Target, a DUF3892 domain-containing protein from Hydrogenophaga: MHEFEISCISKPRNGLWHHQITHVGNLNHRWRLPSALIIRRIELNTETYYLLNRVTGRRSNIAVVQEPGQRPYLRAHAGGEWNDDLLSLRRCTARCNLVG

Starting design, a 70-residue minibinder: MEETEEEREKKIIILMIQKIFDIIALIELQEFVKDNPDLTPEERKEYKADMKQLEKMIKKKEKEIAKVAG

A model of the two together, with the target as the first chain:
Amino acid sequence: MHEFEISCISKPRNGLWHHQITHVGNLNHRWRLPSALIIRRIELNTETYYLLNRVTGRRSNIAVVQEPGQRPYLRAHAGGEWNDDLLSLRRCTARCNLVG
Amino acid sequence: MEETEEEREKKIIILMIQKIFDIIALIELQEFVKDNPDLTPEERKEYKADMKQLEKMIKKKEKEIAKVAG
Repeated sequence: MHEFEISCISKPRNGLWHHQITHVGNLNHRWRLPSALIIRRIELNTETYYLLNRVTGRRSNIAVVQEPGQRPYLRAHAGGEWNDDLLSLRRCTARCNLVG
Repeated sequence: MEETEEEREKKIIILMIQKIFDIIALIELQEFVKDNPDLTPEERKEYKADMKQLEKMIKKKEKEIAKVAG
């Protein structure tokens, strides 16, 4: 099973929260996907995703958070703990093609 | 024979699942835009373009399912 690197996100410019991330993607491989598709792929165990925090060197897995009364959302997880590294990624550019 | 009936049925099931995921992504994006009235006009335009692309992806999978089903 291949692990895919997430290197960019899409969210509203004023968005501060993980549930506002609508897309994740990869700048070098020029793709992005709706978060809803990533969530379904993770929940079915068909694909795995990770990120690299280039400031700290931390590698985190991307996982699904399910809180009562809320839609599931993506968050980074490393060493048994959740973190905010997903929010620190660069924004995906127009060169990142929306894929299915 | 180049393709068994079992292989054909698996292809159809996979395509149907992928289409369902595209539909969920479309609905969630529509709801996101509705739930976020403070999006800029540029952000709205980008999200609407993504919705149109998802609609194309859904229609493409519908056509492929029909082709495989024969």

The site spans the target's helical residues His19, Gln20 and Ser35 to Leu44, strand residues Thr22, His23, Arg32 and Pro34, and loops bearing Pro12, Arg13, Arg71 and Leu98 to Gly100. The binder meets it with two helices and their connecting loop. All structures and binding effects here are computed, and only experiments could confirm them. Each mutant is compared with the baseline, the best design so far.

I24V+L29R is far inferior to the starting design by the score. In binder helix 1, Ile24 only grazes the target's Arg40, and Leu29 its Thr22 and His23. The mutant has no reliable placement on the target. Arginine may fit poorly in a leucine's space, but either substitution could be responsible.

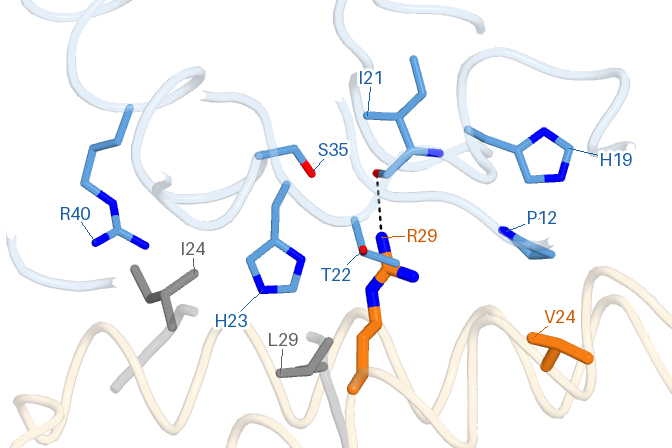
L29R and I24V near the target's Thr22, His23 and Arg40, with old side chains gray, new ones orange and target residues blue. In every panel, a dashed line is a polar contact in that particular model; only those that persist from model to model count as bonds in the text.

D22N+K61Y is expected to enhance affinity and becomes the baseline. In helix 1, Asn22 brushes the target's Leu37, as the aspartate did, and also Gly100. In helix 2, Lys61 had no stable contact, whereas Tyr61 hydrogen-bonds to the target's Gly100 backbone. That bond may help, as may removing a negative charge near the target's C-terminus; the two effects are not separated.

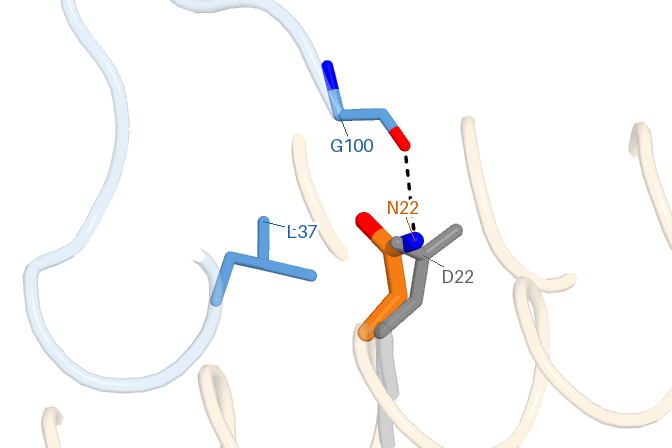
D22N beside the target's Leu37 and Gly100.

F21H+L39A scores far below this baseline. Phe21 in helix 1 lies against the target's Leu37, Arg40 and Leu44, while the binder's loop residue Leu39 covers Pro12. No dependable complex is predicted for the mutant. A more polar ring and a shortened side chain plausibly weaken hydrophobic packing at both ends of the site.

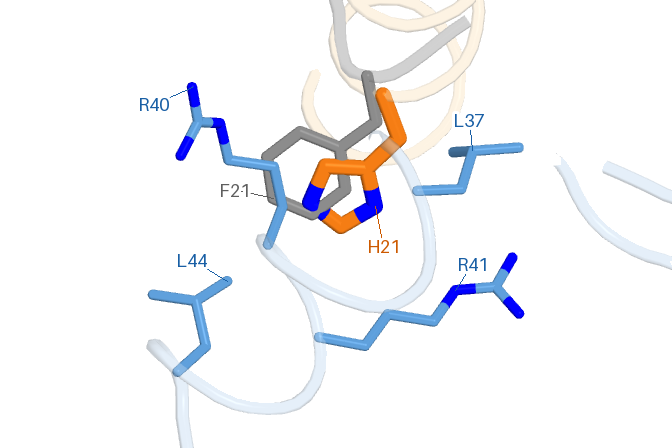
F21H, overlaid on the earlier design's pose, with the target's Leu37, Arg40, Arg41 and Leu44.

F32R is expected to reduce affinity. The helix 1 phenylalanine rests on the target's Pro12, Gln20 and Thr22. Arginine keeps only Thr22 of these and adds a hydrogen bond to the His19 backbone, while binder Tyr47 loses its bond to Thr22. The new polar contact apparently cannot replace a flat, nonpolar ring.

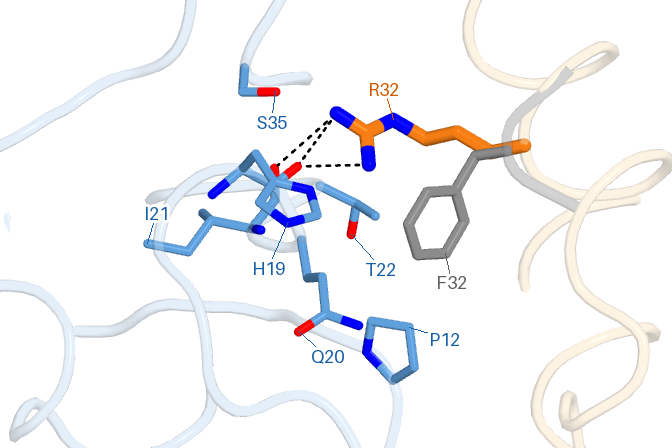
F32R with the target's Pro12, His19, Gln20 and Thr22.

By the score, F21E+E31D is inferior. Glu21 forms salt bridges with the target's Arg40 and Arg41 but gives up the phenylalanine's contact with Leu44. Further along helix 1, Asp31 forms a salt bridge with the target's Arg71, where glutamate had packed. Binder Tyr61 also loses its hydrogen bond. Exposed salt bridges compete with water, which may explain why they fail to compensate.

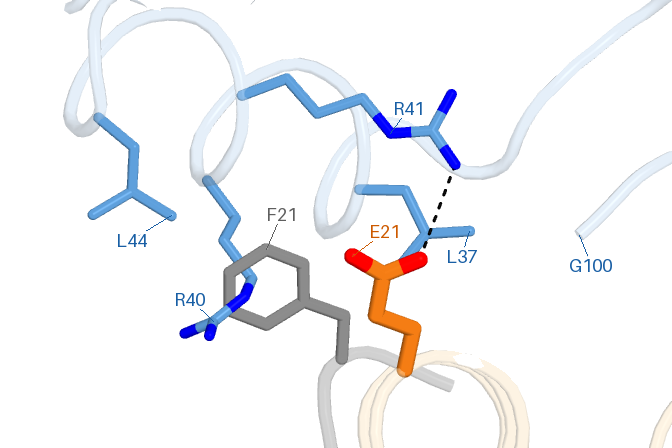
F21E facing the target's Leu37, Arg40, Arg41 and Leu44.

I17Y+L54D is expected to reduce affinity sharply, and its bound position is uncertain. Ile17 in helix 1 has no lasting target contact, but Leu54 in helix 2 nestles against the target's Pro34 and Leu98. Putting a carboxylate between those nonpolar residues is the likelier problem, although the tyrosine could contribute.

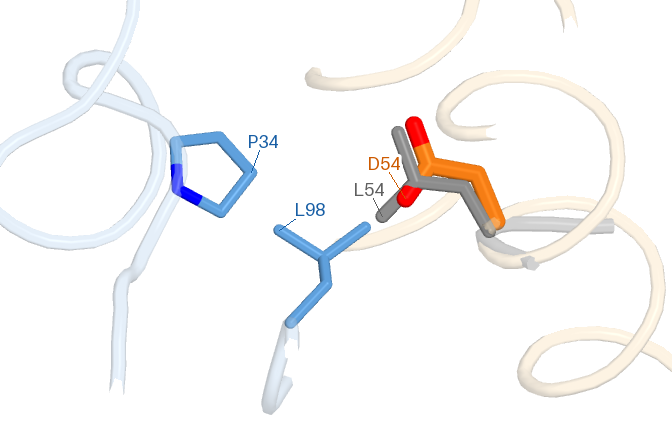
L54D, overlaid on the earlier design's pose, with the target's Pro34 and Leu98.

N22T+Y61R leaves the score essentially unchanged, so the baseline stays. Binder Thr22 just reaches the target's Leu37, and Arg61 merely skims Gly100, without the tyrosine's hydrogen bond. Binder Met57 meanwhile gains packing against Leu98 and Val99. The bond from position 61 therefore seems dispensable, at least in this combination.

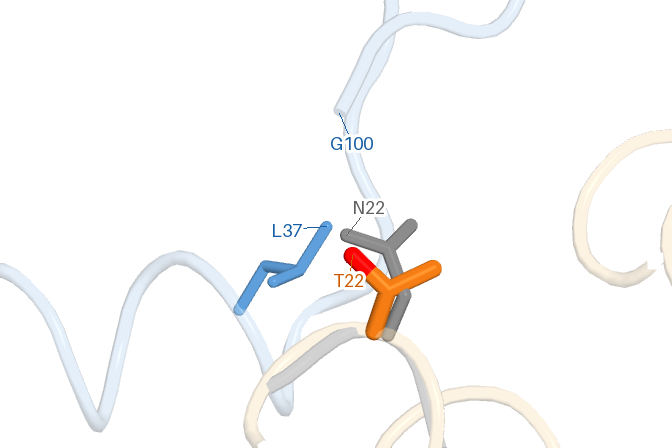
N22T near the target's Leu37 and Gly100.

F32Y+Y47I is far inferior by the score and yields no trustworthy pose. Binder Phe32 and the helix 2 residue Tyr47 both lean on the target's Thr22, with Tyr47 also hydrogen-bonding to it and touching His23. Isoleucine offers neither ring nor hydroxyl, while a hydroxyl added at position 32 may crowd that spot. Their shares of the loss are unknown.

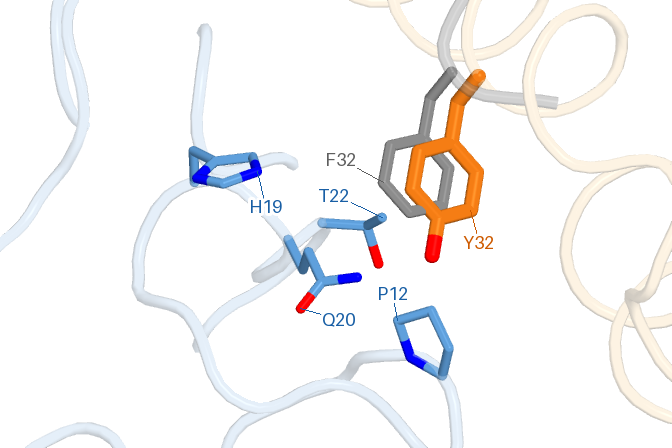
F32Y with the target's Pro12, His19, Gln20 and Thr22.

E43D has about the same predicted affinity as the baseline and is not kept. Like glutamate, this helix 2 aspartate contacts the target's Pro12 and bonds to the Arg13 backbone. It adds salt bridges to Arg13 and Arg91, while binder Ala25 slips off Leu37. Extra charge pairing at this edge brings no evident net benefit.

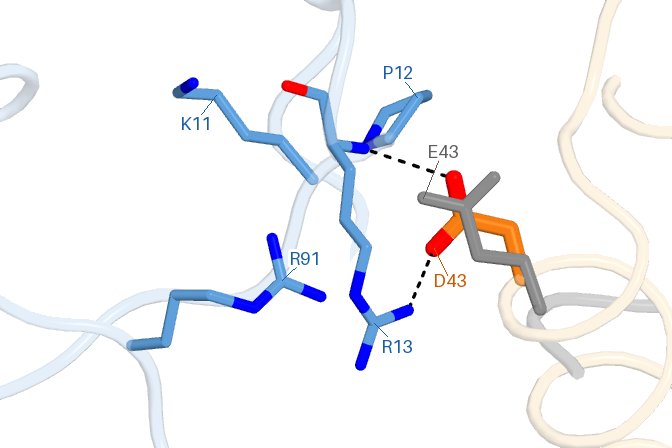
E43D among the target's Lys11, Pro12, Arg13 and Arg91.

With N22G, affinity is expected to fall. The asparagine's faint contact with the target's Gly100 disappears, as does the hydrogen bond from binder Tyr61. Since glycine favors helices poorly, the cost may lie in a less stable helix 1 as much as in the contacts.

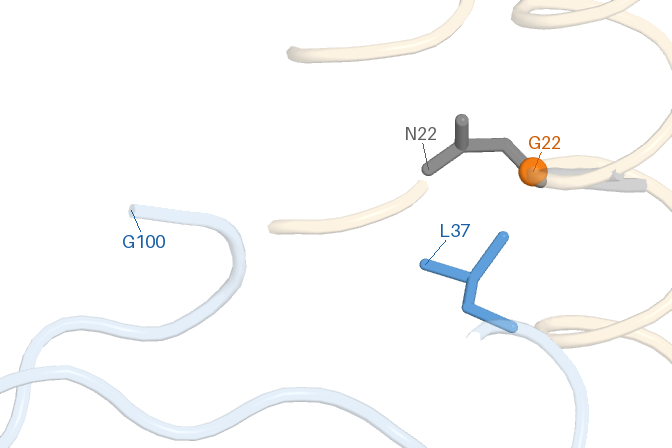
N22G with the target's Leu37 and Gly100.

M57H is superior by the score and joins D22N and K61Y in the baseline. The helix 2 methionine hardly reached the target's Gly100. Histidine packs against Val99 and Gly100 and hydrogen-bonds to the backbone of Leu98 and Gly100. A compact polar ring appears to suit the exposed backbone of this tail, even though binder Ala25 and Leu54 shed some packing.

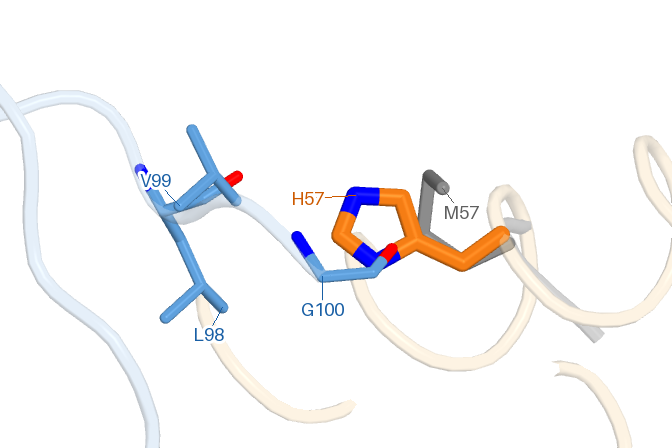
M57H against the target's Leu98, Val99 and Gly100.

F32S+H57Y is expected to reduce affinity. Ser32 abandons the target's Pro12 and Gln20 and scarcely meets Thr22, and binder Tyr47 again loses its hydrogen bond. Tyr57 retains the histidine's packing and its bond to the target's Leu98, but not that to Gly100. The resemblance to F32R suggests that losing the phenylalanine accounts for at least part of the decline.

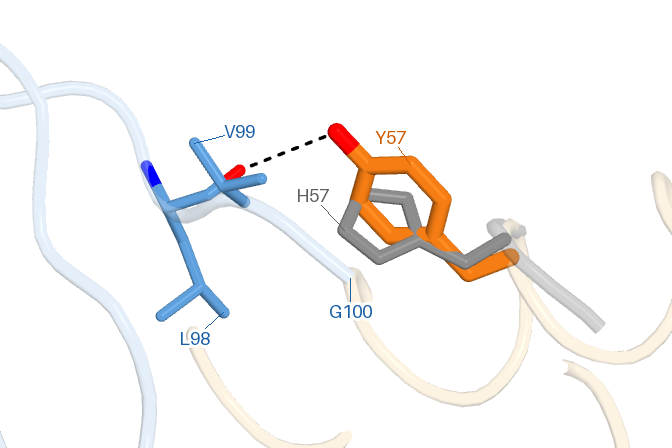
H57Y beside the target's Leu98, Val99 and Gly100.

E28H+K63R is expected to enhance affinity, and both substitutions are carried forward. In helix 1, His28 keeps the glutamate's contact with the target's Ala36 and extends to Arg71. Packing also appears between binder Phe21 and target Arg41, Ile24 and Arg40, and Leu54 and Pro34. Neither lysine nor arginine at position 63 in helix 2 holds a target contact, so histidine is the more plausible contributor, though it is not tested alone.

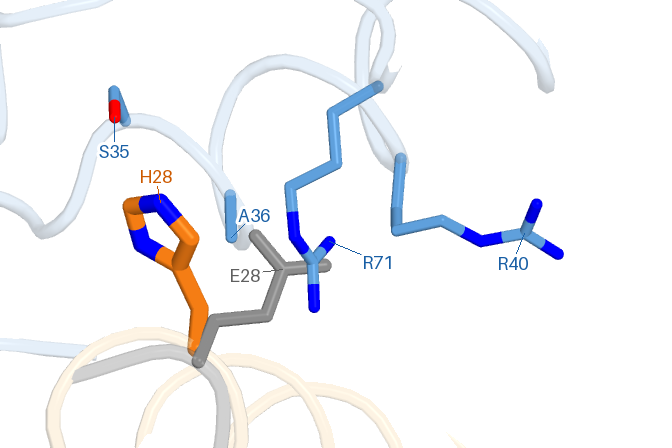
E28H with the target's Ser35, Ala36, Arg40 and Arg71.

L54R+Y61F proves far inferior by the score. Arg54 stays on the target's Pro34 and bonds to the Val99 backbone, but leaves Leu98. Phe61 lacks the hydroxyl that bonded to Gly100, and binder Phe21, Ile24 and Leu29 all lose packing. Because an earlier mutant tolerated losing that bond, the charge at position 54 is the stronger suspect.

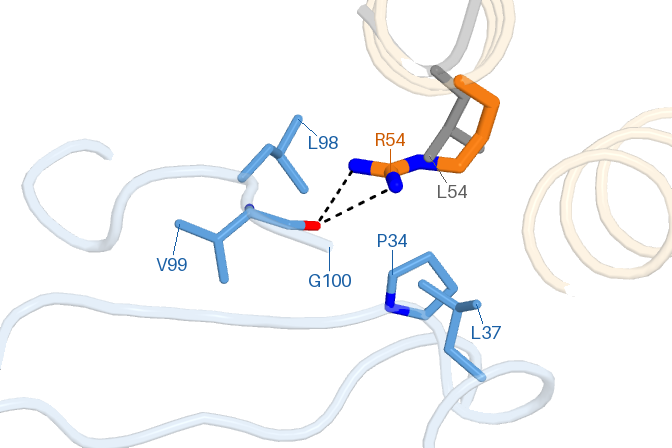
L54R among the target's Pro34, Leu37, Leu98, Val99 and Gly100.

For L29N+D50G, a large drop in affinity is predicted, with no convincing binding pose. Binder Leu29 now rests on the target's Thr22. Asp50 in helix 2 hydrogen-bonds to the target's His23, pairs with its Arg32 and touches Leu98. Glycine cannot make those side-chain contacts and may loosen the helix, while asparagine makes position 29 polar. Either could be costly.

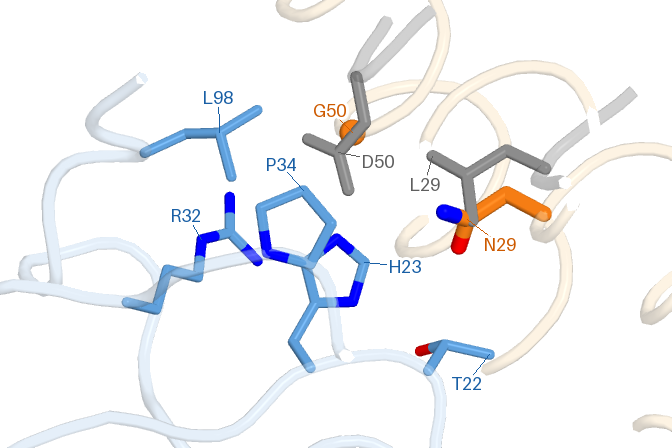
D50G and L29N with the target's Thr22, His23, Arg32, Pro34 and Leu98.

N22L is inferior by the score. Leucine packs against the target's Gly100, which asparagine only brushed, so the contacts do not explain the result. Taken with the threonine and glycine mutants, it suggests a preference for a modest, neutral polar side chain here.

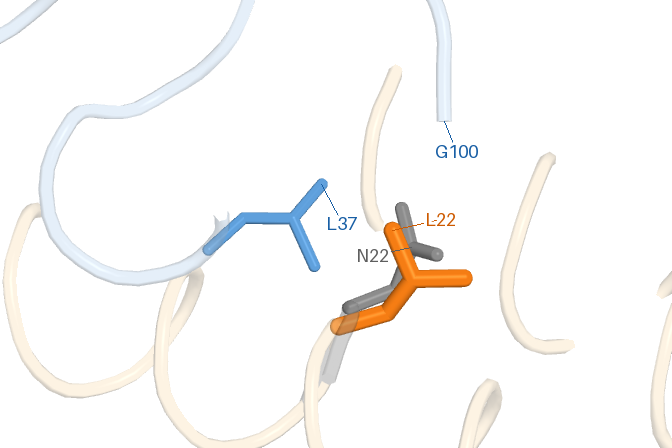
N22L next to the target's Leu37 and Gly100.

Y47N+L54F is expected to reduce affinity greatly, and the binder cannot be placed with confidence. Asparagine is probably too short to reproduce the tyrosine's contacts with the target's Thr22 and His23. Phenylalanine stays nonpolar but may be too bulky for the leucine's place by Pro34 and Leu98. The pair does not reveal which matters more.

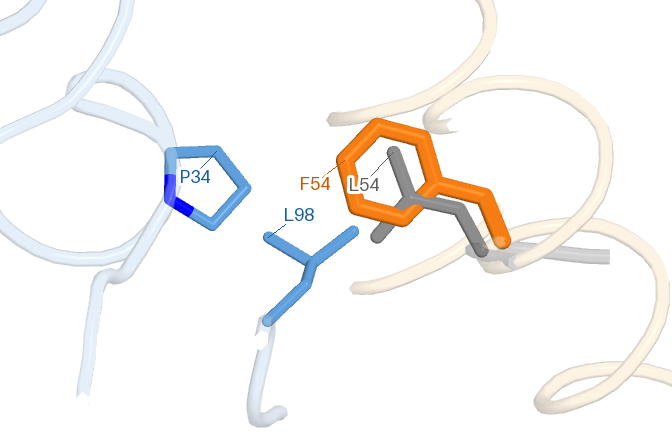
L54F with the target's Pro34 and Leu98.

E31D+H57R scores as inferior. Asp31 preserves the salt bridge to the target's Arg71. In this baseline His57 packs only against the target's Val99, and arginine adds Gly100 and a bond to the Leu98 backbone. The contacts thus give no clear reason for the loss. E31D appears in both this and an earlier inferior mutant, but never alone.

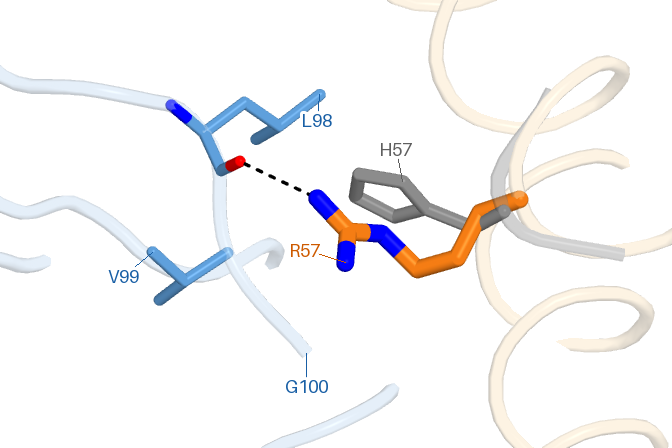
H57R alongside the target's Leu98, Val99 and Gly100.

The best design is D22N+E28H+M57H+K61Y+K63R. It is far superior to the start by the score, and its interface is predicted with confidence.

Final sequence: MEETEEEREKKIIILMIQKIFNIIALIHLQEFVKDNPDLTPEERKEYKADMKQLEKHIKKYEREIAKVAG

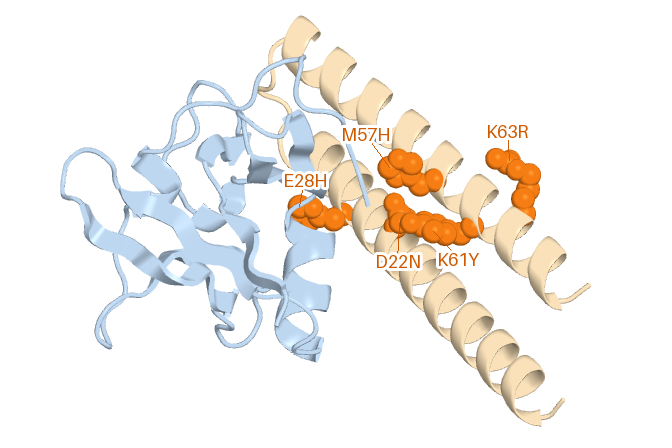
The final complex, with the target pale blue, the binder pale orange and side chains that differ from the start as orange spheres.

The predictions favor a binder that covers this target's nonpolar patches with well-fitted side chains: Phe21 on the target's Leu37 to Leu44 helix, Phe32 on Pro12, Gln20 and Thr22, and Leu54 on Pro34 and Leu98. Leu29 and Leu39 add packing on the target's Thr22 and Pro12. Binder Tyr47 supplies a ring and hydroxyl for Thr22 and His23, and Asp50 a carboxylate for His23 and Arg32. Among these positions, only 32 is tested alone, so the other preferences are less certain.

Around that core, the predictions favor histidine at binder position 57 against the target's tail and, more tentatively, at 28 near Ala36 and Arg71. Asparagine or threonine at 22 and tyrosine or arginine at 61 work in the pairings tried. Glutamate at 31 pairs with the target's Arg71, and either acid at 43 serves its Arg13. The changes to avoid are charged or much smaller residues in the hydrophobic core, loss of Tyr47 or Asp50, and glycine or leucine at 22. Although the site is rich in arginine, added salt bridges do not improve predicted affinity in these mutants, and they appear a poor trade for aromatic packing.